# An antibody Fv against a SnoaL-like domain

The target is a SnoaL-like domain-containing protein from Actinoplanes. Its site combines the end of a helix, neighbouring loops and a largely hydrophobic stretch of strand, with acidic residues around the edges.

Target sequence: MAEPSGPWRLDDFESKLHEWGPTVPLPGEVYADIKRWITTRTDRPRGNAVLVDGEENVWQAPVTYLPDLDSGLQRVVCAYRIIEAEHRIVCELFAVLPTSIGAEAGP

Starting Fv, heavy and light variable domains: VH: QVQLVQSGAEVKKPGSSVKVSCKASGGTFNDYAISWVRQAPGQGLEWMGGIILYNGYTNYAQKFQGRVTITADESTSTAYMELSSLRSEDTAVYYCARQEYYGYTFPSGMDVWGQGTLVTVSS VL: AIRMTQSPSSVSASVGDRVTITCRASQGFFNLLAWYQQKPGRAPKLLISTTSGRQSGVPSRFSGGGSGRGFTLTISSLQLEDFATYYCQQYLYPRLTFGQGTKVEIK

Modelled complex:
């Protein structure tokens, strides 16, 4: 067995989204995309994510790109901590970043 | 070329409100956010909140939530900050500052500042 | 909210000295960090955005650096006009936070 079975426990993702979301007037389809992305962390917590240098097991990932933006591409990103011993992931924050800031993980 | 000019100093009694204006000249008003930052005597800078000018969307520091209201009037290119229920601890210089806003981000820091407005709260 | 802690609170230095000011964040925020200079009785002046990007007209002796949670402002050869208070600021929309300031004084 290379990996324990069962989904990872996701802590604070919905509460952080609820707290952050009203501060950023994103389209409703973007919120749906974020909620869908959150569920992907249950199976592959490191999928399409990079380790944040200088932090203890903190990862950042692009969540979804924002629609209707010109060449100044922007995306929702999430930073979260993986707690291996407890098989859980704790959301640190959501943010919108331009693609020139933070790791771009797309093909 | 871009300037932010604030209203003059005010002396207020505890329990009252103050409304400080910040008039922008030069440049395009709606391309920016306006933040309000205060500085008590001998103290550091404290962000209070801000407004995205093209859509009027506001955000406030939690410390000031419920006491501060930030508004803007595009027709006069003026932003306003109103702080209610004043206490002696609110004695400070209040600055407005602008910041480029693109999409849902700030690409840079606050590049133009008003001259500051001294608000003194005394009994 | 992301707290910003500066060190030292003050530094005494002579003209020509190299001065380094440190700013630490309570959590990572993707390098959206600015530095400001403030002289007594004046509004702050933006020196640096995006951790290391000098604003137009700022002398090359000012440089910024860092990543993750730790950031620095360096003045490579202090001049008389550089005696001031310096503030770091994280500006990750929607809520912004300043450090408490570092006063650079003549020795």
């Amino acid at each position: 067995m290379a990996e324990p079975s069962g989904p990872w426990r996701l802590d604070d993702f919905e509460s952080k989204l609820h707290e952050w979301g009203p501060t950023v007037p994103l389209p409703g389809e973007v919120y749906a995309d974020i909620k869908r992305w959150i569920t992907t962390r249950t199976d592959r917590p490191r999928g399409n994510a990079v380790l944040v240098d200088g932090e203890e097991n903190v990862w950042q990932a692009p969540v979804t790109y924002l629609p209707d933006l010109d060449s100044g591409l922007q995306r929702v990103v999430c930073a979260y901590r993986i707690i291996e011993a407890e098989h859980r992931i704790v959301c640190e924050l959501f943010a919108v970043l331009p693609t020139s800031i933070g790791a771009e993980a797309g093909p | 070329q871009v300037q932010l000019v604030q209203s003059g100093a005010e002396v207020k009694k505890p329990g009252s409100s103050v409304k400080v204006s910040c008039k922008a000249s030069g440049g395009t008003f709606n391309d920016y956010a306006i933040s309000w930052v205060r500085q008590a005597p001998g103290q550091g800078l404290e962000w209070m909140g801000g407004i995205i000018l093209y859509n009027g969307y506001t955000n406030y520091a939690q410390k000031f939530q419920g006491r501060v209201t930030i508004t803007a009037d595009e027709s006069t290119s003026t932003a306003y900050m109103e702080l209610s229920s004043l206490r002696s601890e609110d004695t400070a210089v209040y600055y407005c500052a602008r910041q480029e806003y693109y999409g849902y981000t700030f690409p840079s820091g606050m590049d133009v500042w008003g001259q500051g407005t001294l608000v003194t709260v005394s009994s | 909210a992301i707290r910003m802690t500066q060190s030292p609170s003050s530094v005494s230095a002579s003209v020509g000295d190299r001065v380094t000011i440190t700013c630490r964040a309570s959590q990572g925020f993707f390098n959206l960090l600015a530095w400001y200079q403030q002289k007594p009785g004046r509004a702050p002046k933006l020196l640096i955005s995006t951790t290391s990007g000098r604003q137009s007209g700022v002398p090359s002796r000012f440089s910024g650096g860092g990543s993750g949670r730790g950031f620095t402002l360096t003045i490579s050869s202090l001049q008389l006009e550089d005696f001031a208070t310096y503030y770091c600021q994280q500006y990750l929309y929607p809520r912004l936070t300043f450090g408490q300031g570092t006063k650079v004084e003549i020795k």

Numbering is sequential along each chain and follows no antibody scheme. All structures are modelled, so every effect on binding is a prediction, not a measurement.

At the start, heavy Y104 lies among target V24, P25, L26, L66 and V96, and the backbones of heavy Y102 and Y104 hydrogen-bond to target Q74. Heavy Y57 and N59 meet the target backbone at P22 and T23. The light chain covers target L93, A95, L97 and I101, and light R69 forms a salt bridge with target E55. Each variant is compared with the parent sequence, meaning the best design so far.

## The light-chain loops and the target strand

The light F30Y variant is predicted to engage the target about as strongly as the parent sequence does. In CDR-L1, phenylalanine rests against target Q60, V77, L93 and L97, and tyrosine trades L93 for I101. Light R95 also gains a salt bridge to target E19, but the rearrangement brings no net benefit and the swap is dropped.

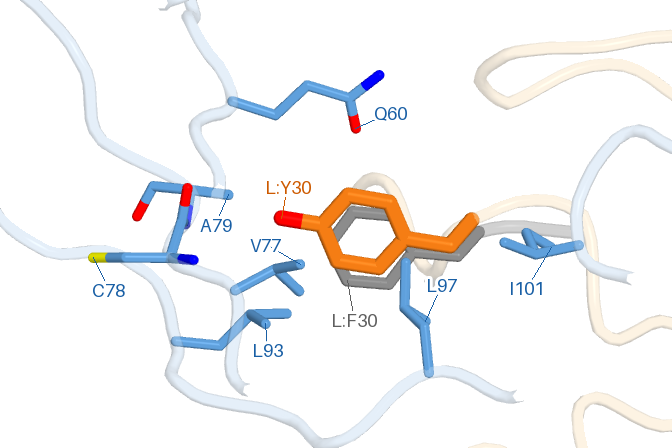
Light F30Y beside target Q60, V77, L93, L97 and I101, with the old side chain gray, the new one orange and target residues blue. Only one of the repeated predictions is pictured each time, with dashes for its possible hydrogen bonds; the text goes by what most predictions agree on, which may be fewer bonds.

Variant light L92K shows a large loss in predicted affinity. The CDR-L3 leucine sits on target A95, whereas the lysine variant cannot be placed reliably on the target. A likely reason is the cost of burying a charge against a nonpolar strand. Leucine stays.

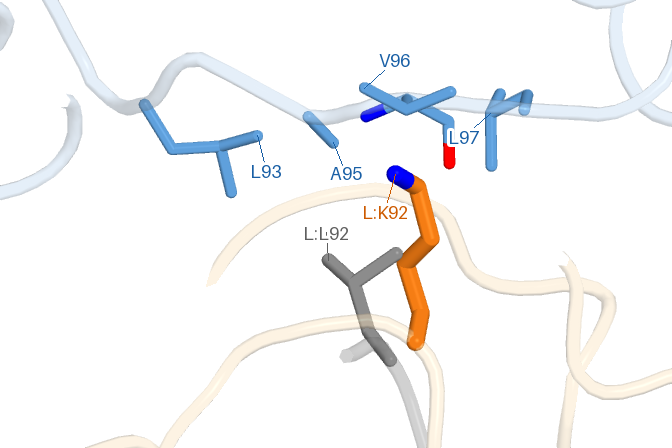
Light L92K laid onto the parent's pose, near target L93, A95, V96 and L97.

Introducing light T50V leaves predicted affinity essentially unchanged. Threonine in CDR-L2 only grazes target I101, while valine, with a methyl in place of the hydroxyl, settles against it. The extra hydrophobic contact appears too peripheral to matter, and the swap is not kept.

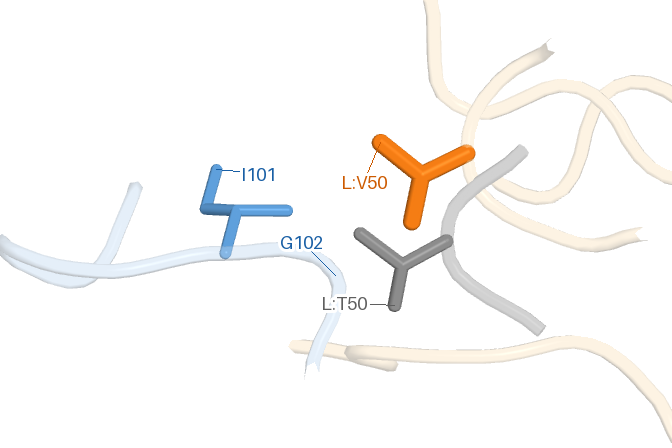
Light T50V beside target I101 and G102.

The variant combining heavy S108G with light G28A/F30L is predicted to engage the target more strongly than the parent sequence does. Light G28 only brushes target E55 and L93, whereas alanine rests on E92. Light L30 keeps target Q60 and L93 but gives up V77 and L97. Heavy position 108 has no steady contact before or after.

Elsewhere, heavy Y102 gains a hydrogen bond to target D70, heavy Y104 reaches target P27, and light Y93 releases target T23 and V24. The loops may be settling differently, but no single swap can be credited. All three enter the parent sequence.

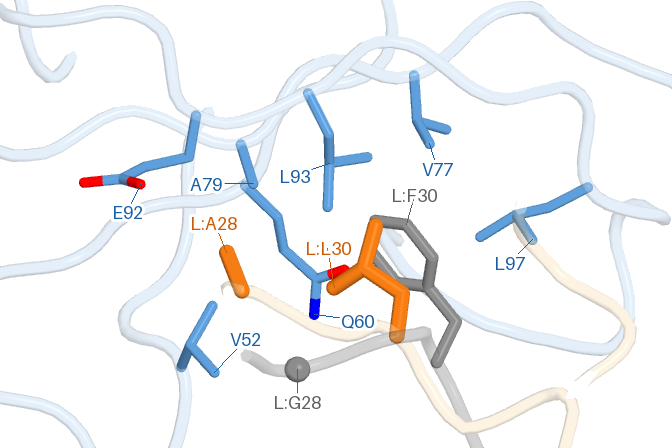
Light G28A/F30L with target V52, Q60, V77, E92, L93 and L97.

## The heavy-chain loops and the helix end

Variant heavy Y57H with light N31L gives a gain in computed affinity. In CDR-H2, tyrosine hydrogen-bonds to the backbone of target P22. Histidine, with its ring nitrogens, bonds to the backbones of both P22 and T23, and lies against T23 and P25. Light L31 makes a nonpolar contact with target I101, which asparagine only skims.

Heavy Y104 also picks up target L26, L69 and a hydrogen bond to D68, while heavy Y102 loses its bond to target D70. Either swap could explain the gain, and both are carried forward.

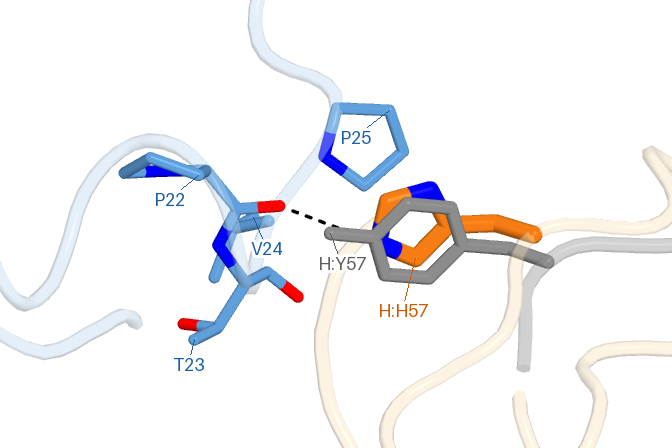
Heavy Y57H beside target P22, T23, V24 and P25.

Introducing heavy Y102F/G103R/Y104N sharply decreases predicted affinity. In the parent's CDR-H3, Y102 bonds through its backbone to target Q74, G103 lies near target L69 and Q74, and Y104 fills a hydrophobic patch that includes target V24, P27, L66, L69 and V96. The variant has no dependable pose. Replacing that large ring with a small amide is a plausible cause, though the other swaps may contribute. None is kept.

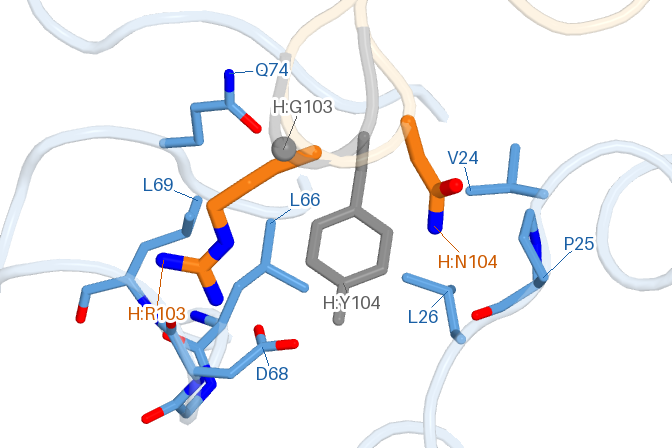
Heavy G103R/Y104N laid onto the parent's pose, near target V24, P25, L66, D68, L69 and Q74.

## CDR-L3, CDR-L1 and CDR-L2

The light Y93N variant is expected to engage the target more strongly than the parent sequence does. Tyrosine at this stage leans on target L93, while asparagine makes only glancing contact with target W20 and T23. The contacts do not explain the gain, although the bulky ring may be awkward to accommodate here. The swap joins the parent sequence.

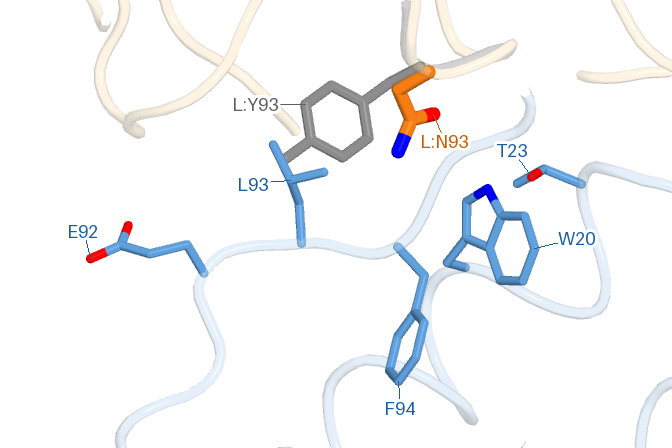
Light Y93N with target W20, T23, E92, L93 and F94.

Variant light Q27G shows no appreciable change in predicted affinity. Glutamine hydrogen-bonds to the backbone of target E92, and glycine makes no lasting contact. That bond seems to be worth little, perhaps because water can replace it. The parent sequence stands.

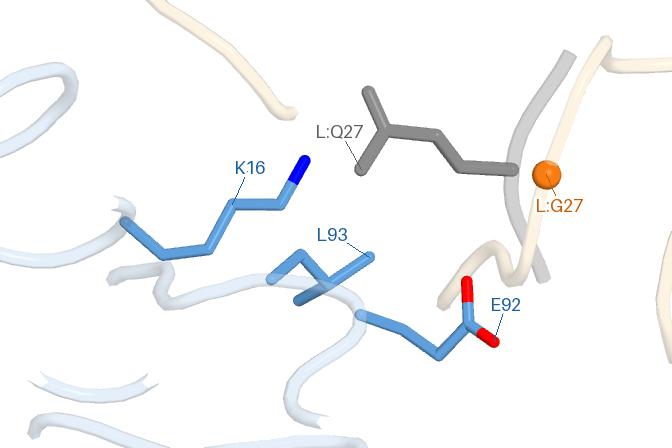
Light Q27G near target K16, E92 and L93.

Introducing light F29T/S52W/G53Y leaves computed affinity about where it was. Light position 29 loses its faint contact with target V52 and L93, and light positions 52 and 53 stay clear of the target. Light L30 gains target V52 and light R69 gains a salt bridge to target E92, while light Q27, A28 and L31 lose their contacts. These shifts may cancel, and the swaps are set aside.

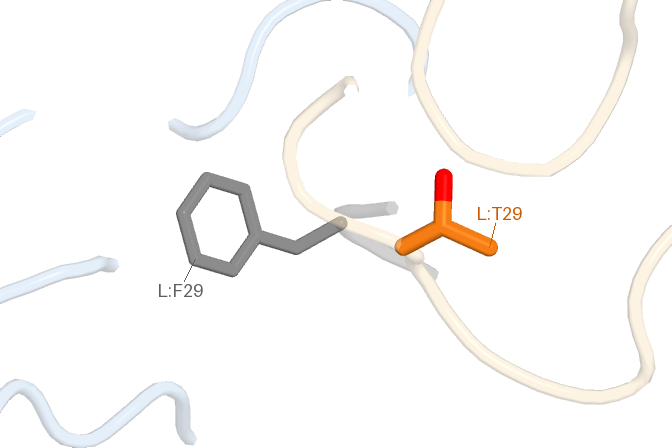
Light F29T, with the old binder laid onto the new pose and no target residue close enough to draw.

## CDR-H3 and the CDR2 loops

The heavy Y102T variant is modelled to engage the target about as strongly as the parent sequence does. Threonine preserves the backbone hydrogen bond to target Q74, which suggests that the main chain does the work here. Light L32 shifts from target L97 to P98. The parent keeps tyrosine.

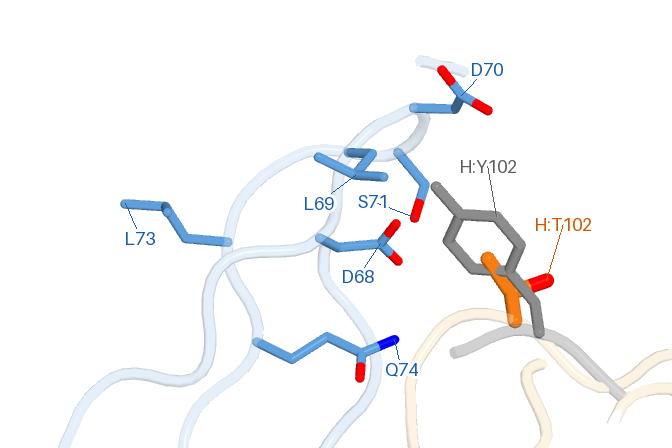
Heavy Y102T near target D68, L69, D70, L73 and Q74.

Variant heavy N59D with light F29Y/T50L suffers a large loss in predicted affinity. Heavy N59 normally rests on target T23 and hydrogen-bonds to its backbone, while the two light residues hardly reach the target. No reliable complex emerges for the variant. Aspartate adds a charge and lacks the amide donor, which makes it a suspect, but the larger light-chain residues cannot be excluded. All three swaps are discarded.

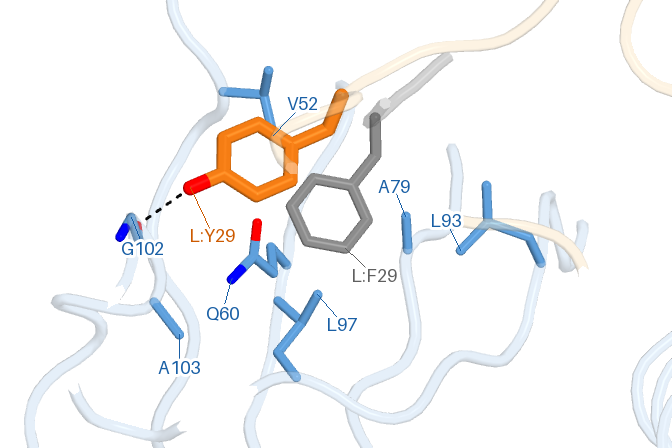
Light F29Y with target V52, Q60, A79, L93 and L97.

Introducing heavy Y102Q with light S52W has no clear effect on predicted affinity. Glutamine retains the backbone bond to target Q74. Unlike serine, the tryptophan reaches target G106 and P107, though contact with a chain end that is probably mobile may offer little. Neither swap is adopted.

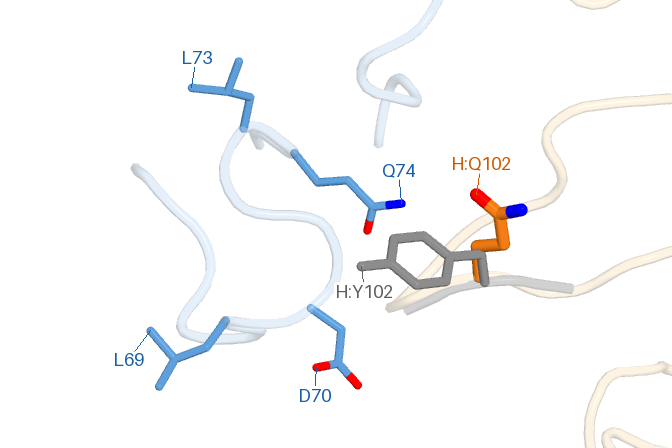
Heavy Y102Q beside target L69, D70, L73 and Q74.

The variant pairing heavy Y102F with light T50A is predicted to engage the target about as strongly as the parent sequence does. Phenylalanine holds the backbone bond to target Q74 and adds contact with L73, while alanine gives up a marginal touch on target I101. Both positions appear permissive, and the parent is unchanged.

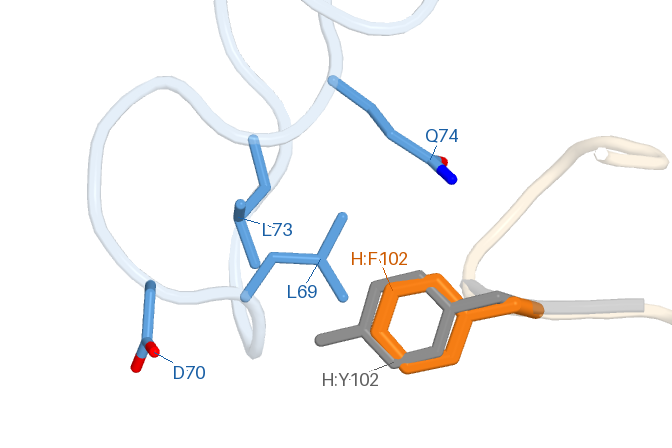
Heavy Y102F beside target L69, D70, L73 and Q74.

Variant heavy G103L with light F29L/S52D yields no real change in computed affinity. Heavy L103 lies against target D68 and Q74, where glycine only brushes L69 and Q74, but these polar partners may offer leucine little. Neither new light residue holds a contact. Light L30 gains target V52 and light R69 pairs with target E92, as light Q27, A28 and L31 disengage. The swaps are not carried forward.

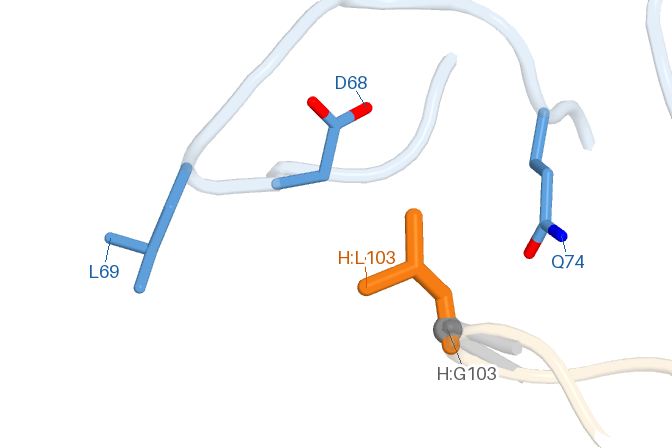
Heavy G103L with target D68, L69 and Q74.

## CDR-L1 and the CDR3 loops

Introducing light L32S leaves expected affinity roughly unchanged. Leucine sits against target L97, which serine scarcely reaches. Light L31 also loses target I101, while light L30 gains target V52. This hydrophobic edge apparently tolerates some thinning, and the parent sequence stays as it is.

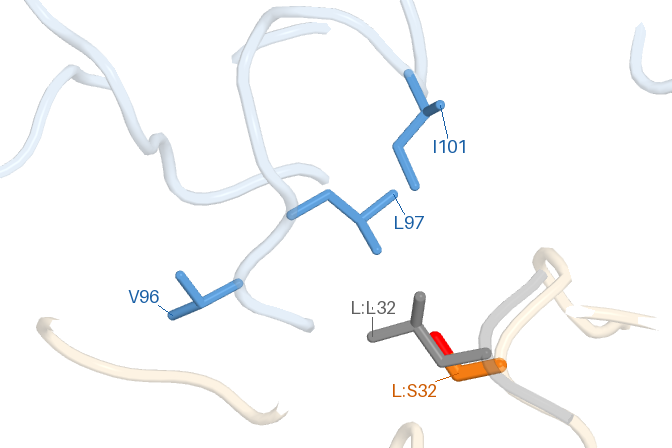
Light L32S near target V96, L97 and I101.

The light Q27N/F29N variant is predicted to hold the target about as strongly as the parent sequence does. Light N27 keeps the bond to the backbone of target E92 and also bonds to its side chain, while light N29 lacks phenylalanine's faint contacts. Target E92 gains a salt bridge with light R69 but loses light A28. The added polar contacts bring no net reward, and the swaps are dropped.

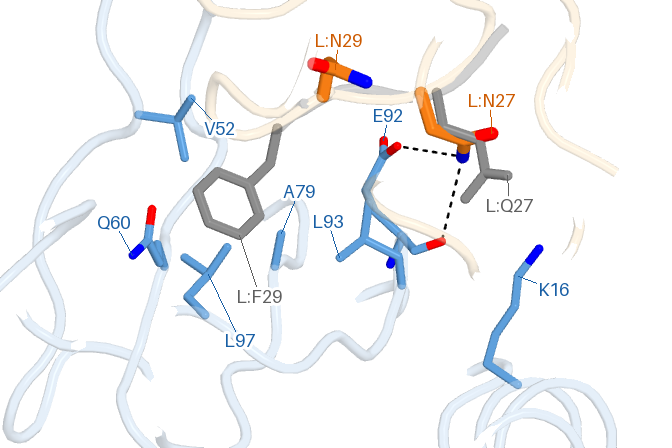
Light Q27N/F29N with target K16, V52, Q60, E92 and L93.

Variant heavy Y102F/Y104T with light L92Y shows a large loss in modelled affinity. In the parent, heavy Y104 occupies its hydrophobic patch and light L92 lies on target L93 and A95. The variant has no trustworthy pose. Since heavy Y102F is tolerated in an earlier variant, the likelier causes are an underfilled patch at heavy 104, crowding at light 92, or both. The parent is retained.

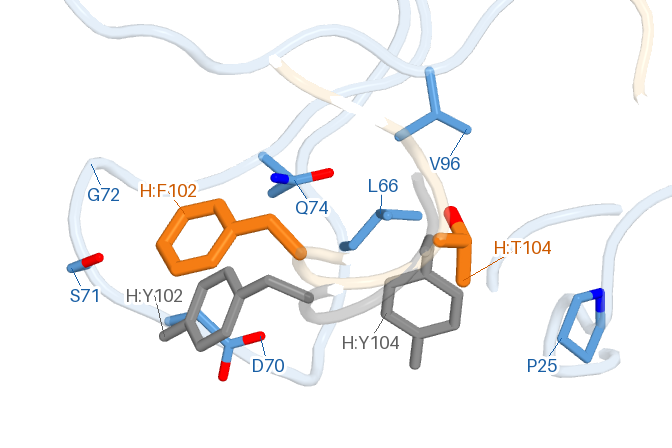
Heavy Y102F/Y104T with target P25, L66, D70, Q74 and V96.

## The whole interface

The best design is the light Y93N variant, which in full carries heavy Y57H/S108G and light G28A/F30L/N31L/Y93N. It is predicted to bind far better than the starting Fv, and its interface is modelled with confidence.

Final sequence: VH: QVQLVQSGAEVKKPGSSVKVSCKASGGTFNDYAISWVRQAPGQGLEWMGGIILYNGHTNYAQKFQGRVTITADESTSTAYMELSSLRSEDTAVYYCARQEYYGYTFPGGMDVWGQGTLVTVSS VL: AIRMTQSPSSVSASVGDRVTITCRASQAFLLLLAWYQQKPGRAPKLLISTTSGRQSGVPSRFSGGGSGRGFTLTISSLQLEDFATYYCQQYLNPRLTFGQGTKVEIK

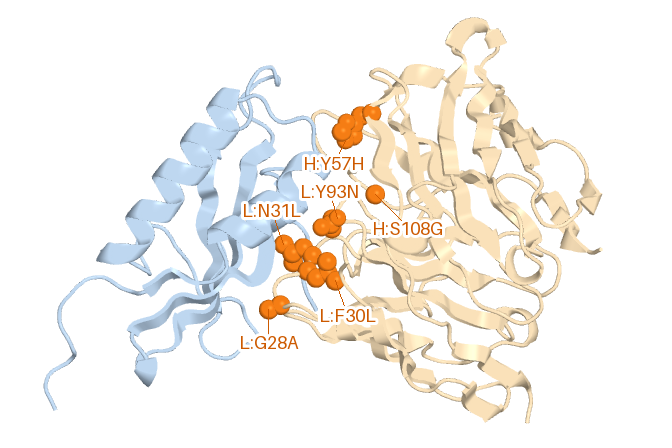
The final complex, with the target pale blue, the binder pale orange and side chains that differ from the start as orange spheres.

On the heavy chain, the predictions favor a large aromatic at 104, against target V24, P27, L66, L69 and V96, with T105 beside it on target V96 and P98. They also favor hydrogen-bonding side chains at 57 and 59, here histidine and asparagine, facing the target backbone at P22 and T23. The evidence for 57, 59 and 104 comes from combined swaps, and 105 is never varied. Heavy 102 meets target Q74 through its backbone and accepts tyrosine, threonine, glutamine or phenylalanine.

On the light chain, the predictions favor leucine at 92, on target L93 and A95, and asparagine over tyrosine at 93, the only gain traced to a single swap. Nonpolar light A28, L30 and L31 belong to improved combinations. The light framework also takes part, untested by swaps, with S67 and G68 bonding to target D53 and R69 pairing with target E55. The swaps tried at light 27, 32, 52 and 53 make little difference, as do valine and alanine at light 50.

The predictions argue most directly against lysine at light 92. With less certainty, they also argue against a bulky ring there, a small polar residue at heavy 104 and an acid at heavy 59.